The target is the DUF924-domain-containing protein from Penicillium subrubescens.

Target sequence: MAPKTYKDVLDFWFGAKSSRDYLRPKPFWYGSPADDKYVRKHLSECYEAARDGTLDHWRVRGKGEGALTLILLLDQVPRNIFRDTPEAYATDSKAVSVSRYAIERDSL

Starting antibody Fv, with heavy (HC) and light (LC) chains each numbered sequentially: VH: QVQLQQSGPEDVKPGASVKISCKASGYSLAGTIVFWNWVKQSPGKGLEWLAHIFLDGSSYYNPSLKSRATLTVDKSSSTVYLELRSLTSEDSSVYYCARVEYDIDDIPKVYWGQGTTVTVSS VL: DIVMTQTPSSLPVSLGDQASISCRSSQSLVDDSGDNWLEWYLQKPGQSPKLLIYKASDRYSGVPDRFSGSGSGTDFTLKISRVEAEDLGIYYCFQNYEAPFTFGAGTKLELK

Predicted starting complex, target first:
Amino acid sequence: MAPKTYKDVLDFWFGAKSSRDYLRPKPFWYGSPADDKYVRKHLSECYEAARDGTLDHWRVRGKGEGALTLILLLDQVPRNIFRDTPEAYATDSKAVSVSRYAIERDSL
Amino acid sequence: QVQLQQSGPEDVKPGASVKISCKASGYSLAGTIVFWNWVKQSPGKGLEWLAHIFLDGSSYYNPSLKSRATLTVDKSSSTVYLELRSLTSEDSSVYYCARVEYDIDDIPKVYWGQGTTVTVSS
Amino acid sequence: DIVMTQTPSSLPVSLGDQASISCRSSQSLVDDSGDNWLEWYLQKPGQSPKLLIYKASDRYSGVPDRFSGSGSGTDFTLKISRVEAEDLGIYYCFQNYEAPFTFGAGTKLELK
Repeated sequence: MAPKTYKDVLDFWFGAKSSRDYLRPKPFWYGSPADDKYVRKHLSECYEAARDGTLDHWRVRGKGEGALTLILLLDQVPRNIFRDTPEAYATDSKAVSVSRYAIERDSL
Repeated sequence: QVQLQQSGPEDVKPGASVKISCKASGYSLAGTIVFWNWVKQSPGKGLEWLAHIFLDGSSYYNPSLKSRATLTVDKSSSTVYLELRSLTSEDSSVYYCARVEYDIDDIPKVYWGQGTTVTVSS
Repeated sequence: DIVMTQTPSSLPVSLGDQASISCRSSQSLVDDSGDNWLEWYLQKPGQSPKLLIYKASDRYSGVPDRFSGSGSGTDFTLKISRVEAEDLGIYYCFQNYEAPFTFGAGTKLELK
């Protein structure tokens, strides 16, 4: 079943905390064509939602876990989905913004 | 605390555009993530969420706006703007901005502007 | 879009009555942390909306303890233990779980 929540995405990428594969390197991190197809199948919808702003509220969810997931979707996931194309980097500036903004404040 | 002041009422013709400002003053709490919601209220009707914008300019718009709206943030003046284009009589409403600040525990502080009345008439 | 259904649309009361307002969402509002992303607002005539309850059950700063929110998932309730004149107005539930965010149609709390 395709990931739908920020926890589902984290579990997909890093492994569930209860699994023996938790935080072990996953084969799809290393970018083979088969692995890229696997990532595209499972995370394309989440990536598109993150790109289009429908998940921006994850920036304020899960005491940082939502923001982490959003960064993953905007930075790493498109590198798998769009390997060797400009689209792999299309959301880099948004990923940097989400990461930097988590510590910035509006100084009124 | 934060106070929000919106720009004054607008009387315009169909097809025109308006740009509503929402200026924040006061002090924001440390360690919060800040964004603004924009909310529409038509005469005799309820509330409709229109869009949000984060301090870094990231925004999302309700599809009901049909791409006729643009949000911008001017950090130097602590002001957010809502521009509405190609107005019709259905756009006659009160428009609210609300600034939302979330701390690390996901606890919100919410500040509302006073509302801006837009009247579109022939 | 998540549809928010409020009942009743109008709730006539006498001062001192208990009032109860229902809100149902077309899908669950519970996130992975167990929080329900449901808010309750009060709008008095001629005023901006004011936040009363966030995360379904947490009272916003300055809100009297006669207001309480309950429920989880798809079914939520706002209760007012003893209605005062300052409580009259239109109550809205609001989901901020999934964009586009959506309000209920409102419940008018009014004197009999």

All structures and binding outcomes described here are computed predictions, not measurements.

## Design 1: LC position 37

The starting antibody is the first reference. LC W37→D replaces a CDR-L1 tryptophan that lies against target R61. By the model, this design is far less likely to bind, and it is dropped. No reliable pose emerges. Aspartate might seem a natural partner for arginine, but it probably cannot replace the broad surface that an indole ring offers.

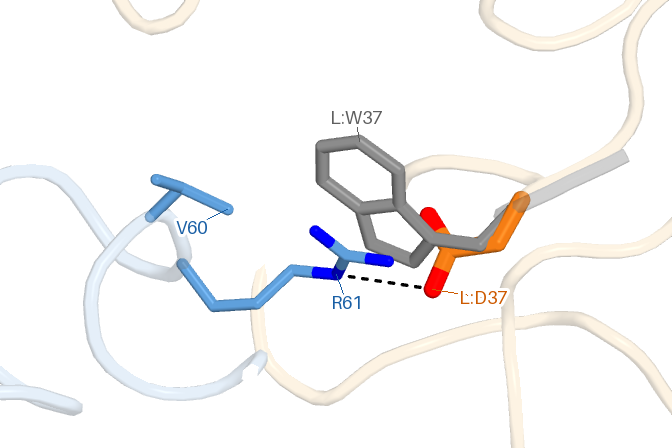
LC W37→D beside target V60 and R61, with the old side chain in gray, the new one in orange and target residues in blue. Each close-up shows one of several predicted models, with close polar atoms joined by dashes; the text goes by what most predictions agree on, which may be fewer bonds.

## Design 2: HC position 34

HC V34→F enlarges a CDR-H1 residue whose backbone hydrogen-bonds to target Y101. The mutation is predicted to diminish binding, so valine stays. The model cannot place the antibody with confidence. Since phenylalanine has the same backbone groups, its bulk may be disturbing the loop that presents them.

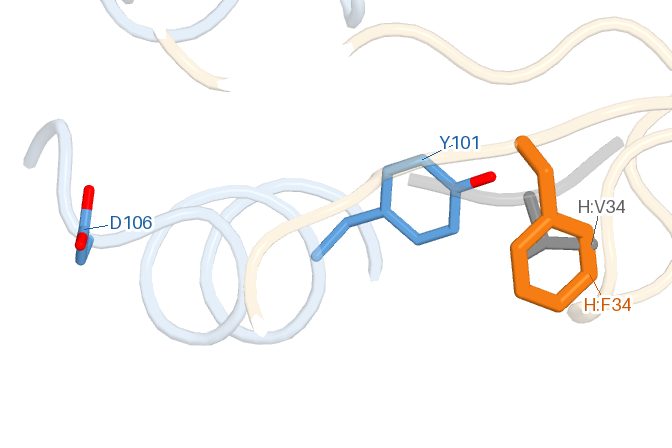
HC V34→F near target Y101 and D106.

## Design 3: HC positions 30 and 55

HC A30→T alters a CDR-H1 residue resting on target R105. HC L55→D replaces a CDR-H2 leucine that touches target Y101 and D106 and hydrogen-bonds to Y101 through its backbone. The pair is predicted to boost binding, and this design becomes the reference.

HC T30 only grazes target L108, HC D55 only grazes target Y101, and the salt bridge from HC R99 to target D106 disappears. These thinner contacts do not explain the gain, and neither mutation can be credited alone.

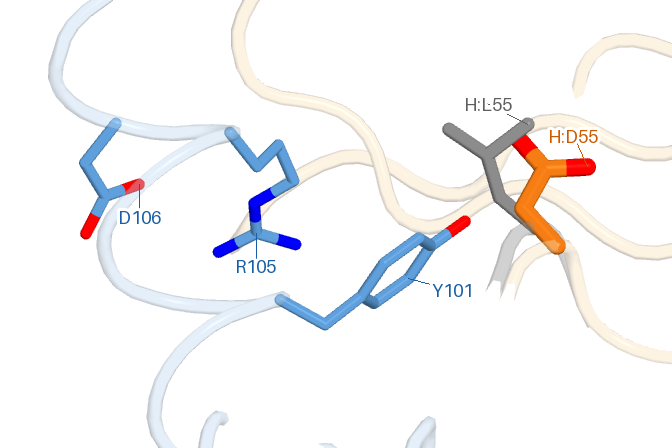
HC L55→D with target Y101, R105 and D106.

## Design 4: HC positions 34, 102 and 103

HC V34→I accompanies two CDR-H3 mutations, HC Y102→G and HC D103→A. In the reference, the valine brushes target Y101, the tyrosine sits against target V60, and the aspartate just reaches target R105. The model finds this design less likely to bind, and the reference holds.

HC I34 remains marginal, while HC G102 makes no lasting contact and HC A103 meets target V60 instead. HC D106 also loses its hold on target K63. A flexible glycine may let the loop shift, though the three effects cannot be separated.

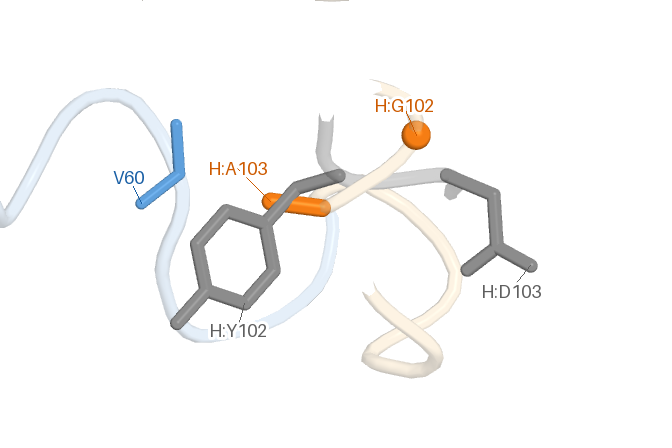
HC D103→A and HC Y102→G near target V60, with the old binder overlaid on the new pose.

## Design 5: HC positions 31 and 56, LC position 97

This design combines HC G31→Y, HC D56→E and LC Y97→L. The CDR-H1 glycine skims target R105. The CDR-H2 aspartate forms a salt bridge with target R59 and both touches and hydrogen-bonds to target S97. The CDR-L3 tyrosine bonds through its backbone to target H57. Together the mutations are predicted to diminish binding, and none is kept.

HC Y31 reaches target E104 and L108, and LC L97 retains the backbone bond. HC E56 keeps the salt bridge but loses target S97, so one possible cause is that glutamate is too long to serve both partners.

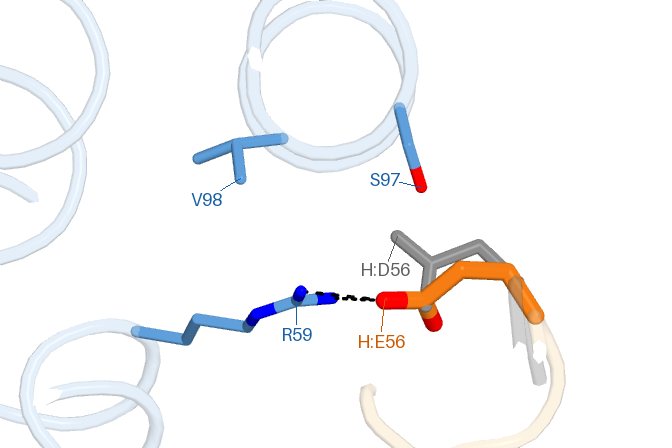
HC D56→E with target R59, S97 and V98.

## Design 6: HC positions 31 and 56

HC G31→N and HC D56→N replace the glycine near target R105 and the aspartate that engages target R59 and S97. Binding becomes far less likely, by the model, and the reference is unchanged. There is no dependable pose to inspect. Asparagine has roughly the shape of aspartate without its charge, making loss of the salt bridge a plausible cause, although replacing the glycine could also strain CDR-H1.

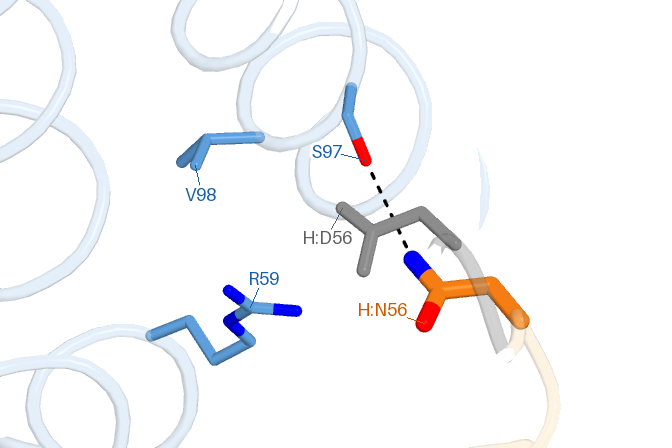
HC D56→N with target R59, S97 and V98.

## Design 7: HC positions 33 and 103, LC position 33

The mutations are HC I33→T, HC D103→E and LC S33→K. The CDR-H1 isoleucine nestles against target V60, Y101 and R105, the aspartate lightly touches target R105, and the CDR-L1 serine hydrogen-bonds to target Y6. The set is predicted to diminish binding sharply and is discarded.

The model settles on no clear pose. Threonine may cover the nonpolar patch poorly, or lysine may be unwelcome near target K7, but no single cause is isolated.

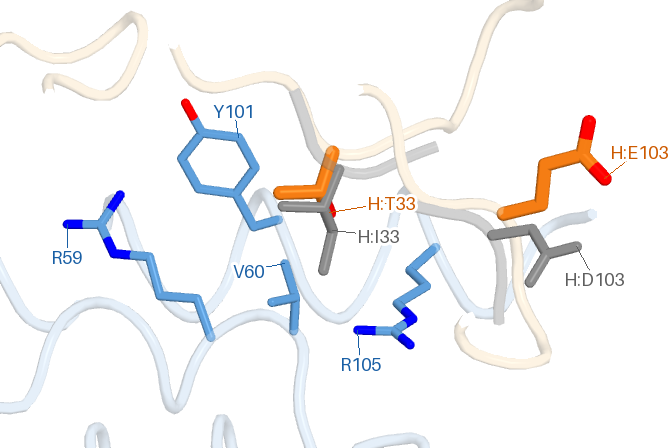
HC I33→T and HC D103→E among target R59, V60, Y101 and R105.

## Design 8: HC positions 102 and 104, LC position 37

HC Y102→E, HC I104→Q and LC W37→Q change residues that lie against target V60, R105 and R61, respectively. By the model, this design is more likely to bind, and all three mutations enter the reference.

Each new side chain keeps its predecessor's partner. HC F35 gains contact with target V60, while LC S33 loses its hydrogen bond to target Y6. A more polar, more acidic CDR-H3 may suit this arginine-rich surface, but a combined gain does not show that every mutation helps.

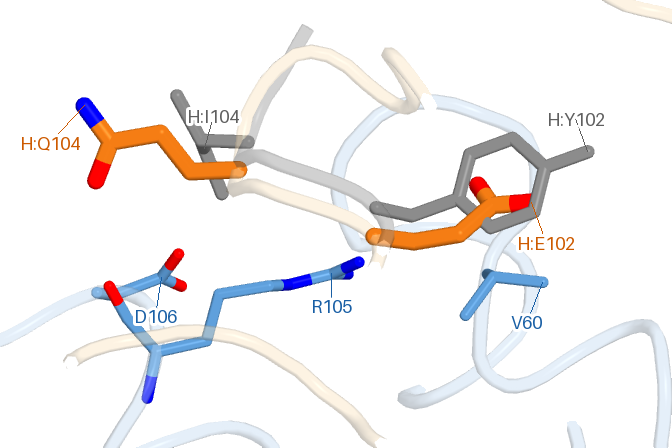
HC I104→Q and HC Y102→E with target V60, R105 and D106.

## Design 9: HC position 54

HC F54→L trims a CDR-H2 side chain that leans on the helical target residues D56 and R59. This single mutation is predicted to boost binding and is carried forward.

Leucine keeps both contacts. HC F35 now also reaches target D56 and H57, and HC H52 hydrogen-bonds to target D56, although HC D106 gives up contacts with target R61 and G62. The smaller side chain probably lets its neighbors settle closer to the helix.

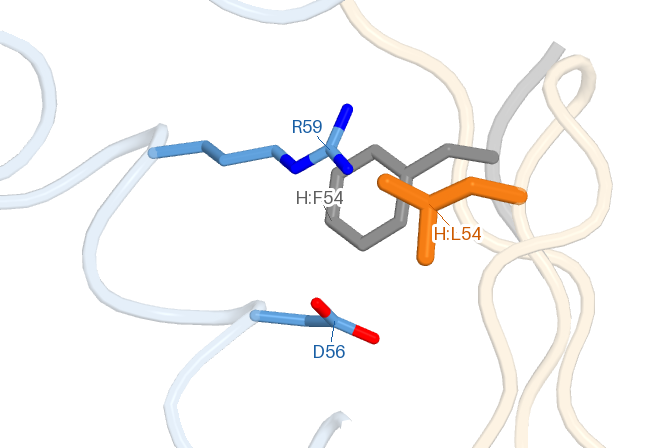
HC F54→L against target D56 and R59.

## Design 10: HC position 35, LC position 33

HC F35→L removes the CDR-H1 ring that spans target D56, H57 and V60. LC S33→D changes a serine whose backbone, in the current reference, hydrogen-bonds to target Y6. The model makes this design far less likely to bind, and it is set aside.

No trustworthy pose results. Leucine may be too small to cover the same stretch of helix, or a second acid beside LC D32 may upset CDR-L1.

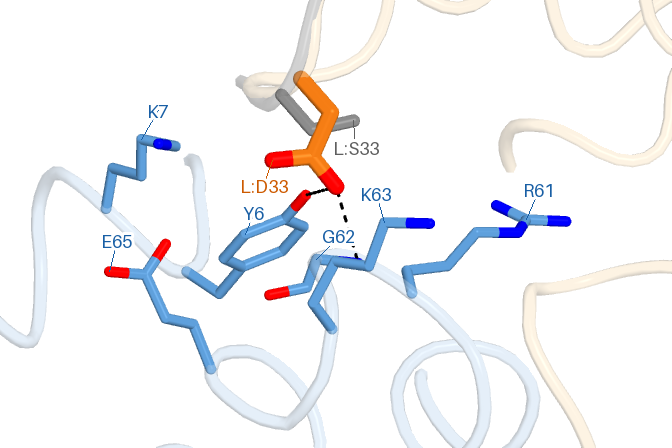
LC S33→D with target Y6, K7, R61, G62, K63 and E65.

## Design 11: HC position 30, LC positions 37 and 96

HC T30→A and LC Q37→W restore starting residues, alongside LC N96→D in CDR-L3. The threonine grazes target L108, the glutamine rests on target R61, and the asparagine's backbone hydrogen-bonds to that same arginine. Predicted binding is about the same, so the reference stays.

The new residues preserve these contacts, and LC D96 adds a salt bridge to target R61, while LC S33 loses its backbone bond to target Y6. An extra salt bridge need not bring a net gain, perhaps because charged groups must shed water to pair.

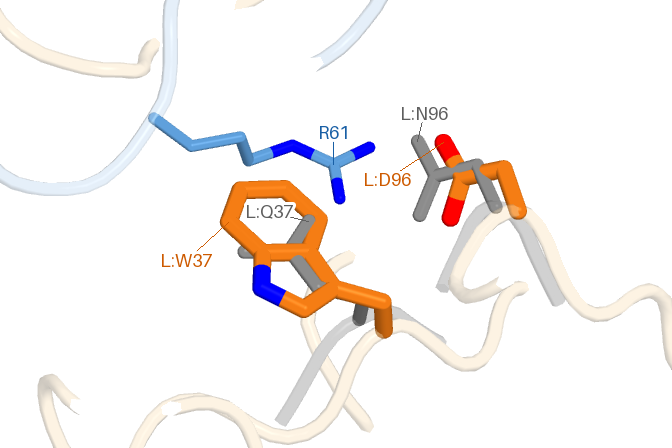
LC N96→D and LC Q37→W around target R61.

## Design 12: HC position 35, LC positions 32 and 37

Here HC F35→W joins LC D32→I and LC Q37→Y. The phenylalanine covers target D56, H57 and V60, and the glutamine meets target R61. The CDR-L1 aspartate lies along target T5, Y6 and K7, hydrogen-bonding to T5 and the backbone of K7. The combination is predicted to diminish binding greatly and is not kept.

The pose is too uncertain to read. An isoleucine side chain cannot make the aspartate's hydrogen bonds, which is a plausible cause, but either larger aromatic residue could also crowd the interface.

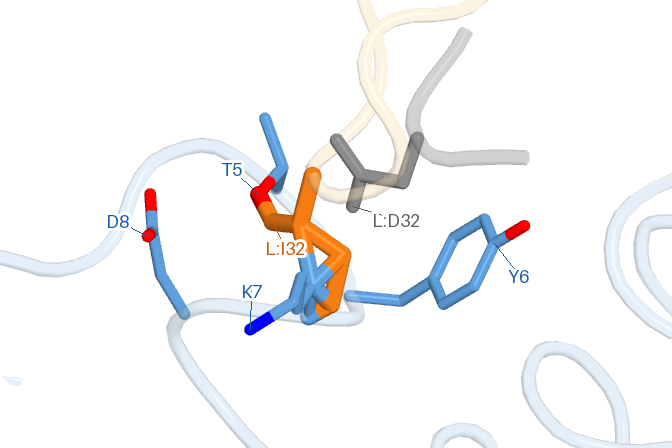
LC D32→I beside target T5, Y6, K7 and D8.

## Design 13: LC position 97

LC Y97→L now appears alone, at the residue whose backbone hydrogen-bonds to target H57. By the model, the design is about as likely to bind as the reference, which remains in place.

The bond survives, suggesting that the tyrosine ring matters little here. Elsewhere, CDR-H3 rearranges its contacts with target R105, HC Q104 reaches target R59 and V60, and LC S33 loses its bond to target Y6.

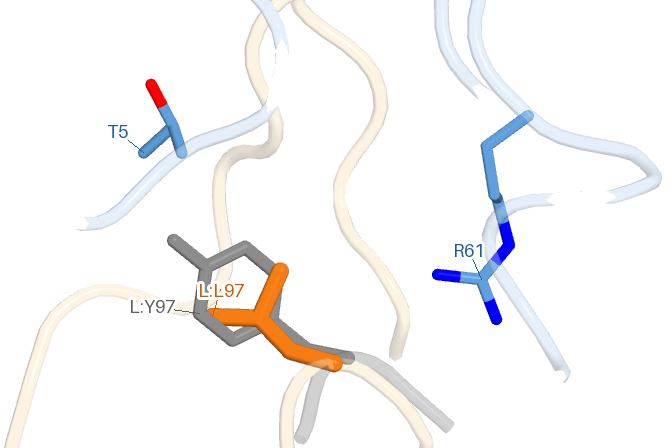
LC Y97→L with target T5 and R61.

## Design 14: HC position 56

HC D56→V puts a nonpolar side chain in place of the aspartate that pairs with target R59 and hydrogen-bonds to target S97. The design is far less likely to bind, by the model, and aspartate is retained.

No convincing pose is found, and valine's side chain can make neither polar interaction. This mutation isolates the position. Read with the glutamate and asparagine designs, which carry other mutations too, it suggests that both negative charge and short reach matter.

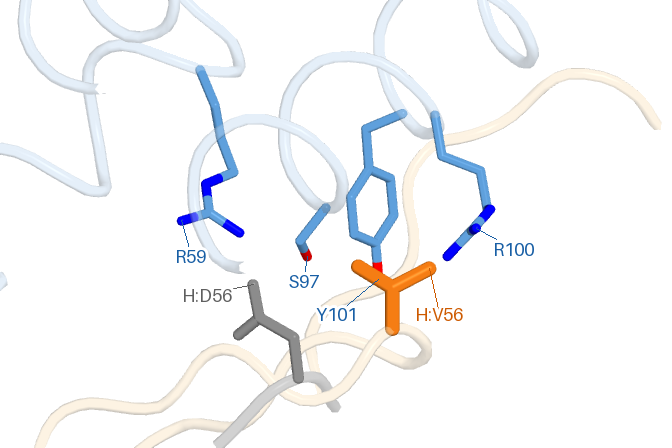
HC D56→V with target R59, S97, R100 and Y101.

## Design 15: LC position 37

LC Q37→W, on its own, returns tryptophan to the place where glutamine touches target R61. It is predicted to boost binding, and the design becomes the reference.

Tryptophan lies against the same arginine. HC D103 gains a salt bridge to target R105, and HC Q104 reaches target V60 and the backbone of R59. Lost are HC D103's backbone bond and HC D106's salt bridge to target R105, along with LC S33's bond to target Y6.

The broad ring probably suits arginine's flat, charged end better than glutamine or aspartate does. This suggests that design 8 gains despite losing tryptophan, and that the other mutations in design 11 offset its return.

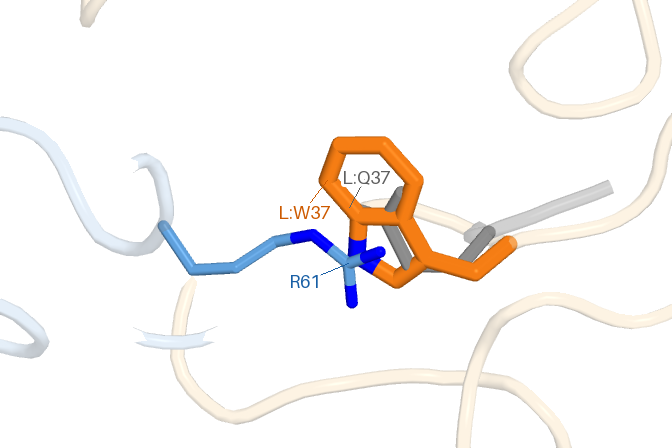
LC Q37→W against target R61.

## What the target wants

Design 15 is the best overall and, by the model, is far more likely to bind than the start. It carries HC A30→T, F54→L, L55→D, Y102→E and I104→Q, with the starting light chain.

Final sequence: VH: QVQLQQSGPEDVKPGASVKISCKASGYSLTGTIVFWNWVKQSPGKGLEWLAHILDDGSSYYNPSLKSRATLTVDKSSSTVYLELRSLTSEDSSVYYCARVEEDQDDIPKVYWGQGTTVTVSS VL: DIVMTQTPSSLPVSLGDQASISCRSSQSLVDDSGDNWLEWYLQKPGQSPKLLIYKASDRYSGVPDRFSGSGSGTDFTLKISRVEAEDLGIYYCFQNYEAPFTFGAGTKLELK

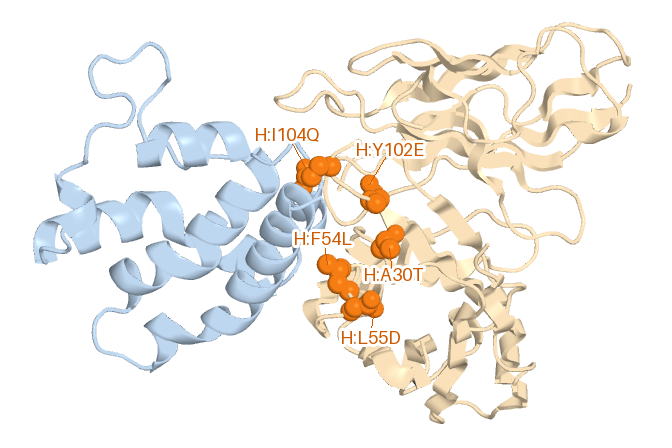
The whole final complex, with the target in pale blue, the binder in pale orange and side chains that differ from the start as orange spheres.

The predictions favor a different partner for each of two target arginines: a short acid at HC 56 for R59 and nearby S97, and tryptophan at LC 37 for R61. Against target D56 and R59, they prefer leucine to phenylalanine at HC 54. Single mutations support all three choices.

Other preferences rest on modelled contacts and combined mutations, so they are less certain. Nonpolar HC I33 and F35 cover the surface around target V60, and LC D32 supplies hydrogen bonds at target T5 and K7. In CDR-H3, the favored residues are polar: HC E102 meets target V60, HC D103 pairs with target R105, and HC Q104 bonds to the target backbone at R59 and G64. HC T30 and D55 are favored as a pair, for no evident structural reason. LC 96 and 97 hold target R61 and H57 through their backbones, and LC 97 accepts leucine as readily as tyrosine.

The predictions argue against removing the charge at HC 56, placing aspartate at LC 37 or putting a bulky ring at HC 34. More tentatively, they discourage a longer acid at HC 56, glycine at HC 102, and replacing HC I33, HC F35 or LC D32.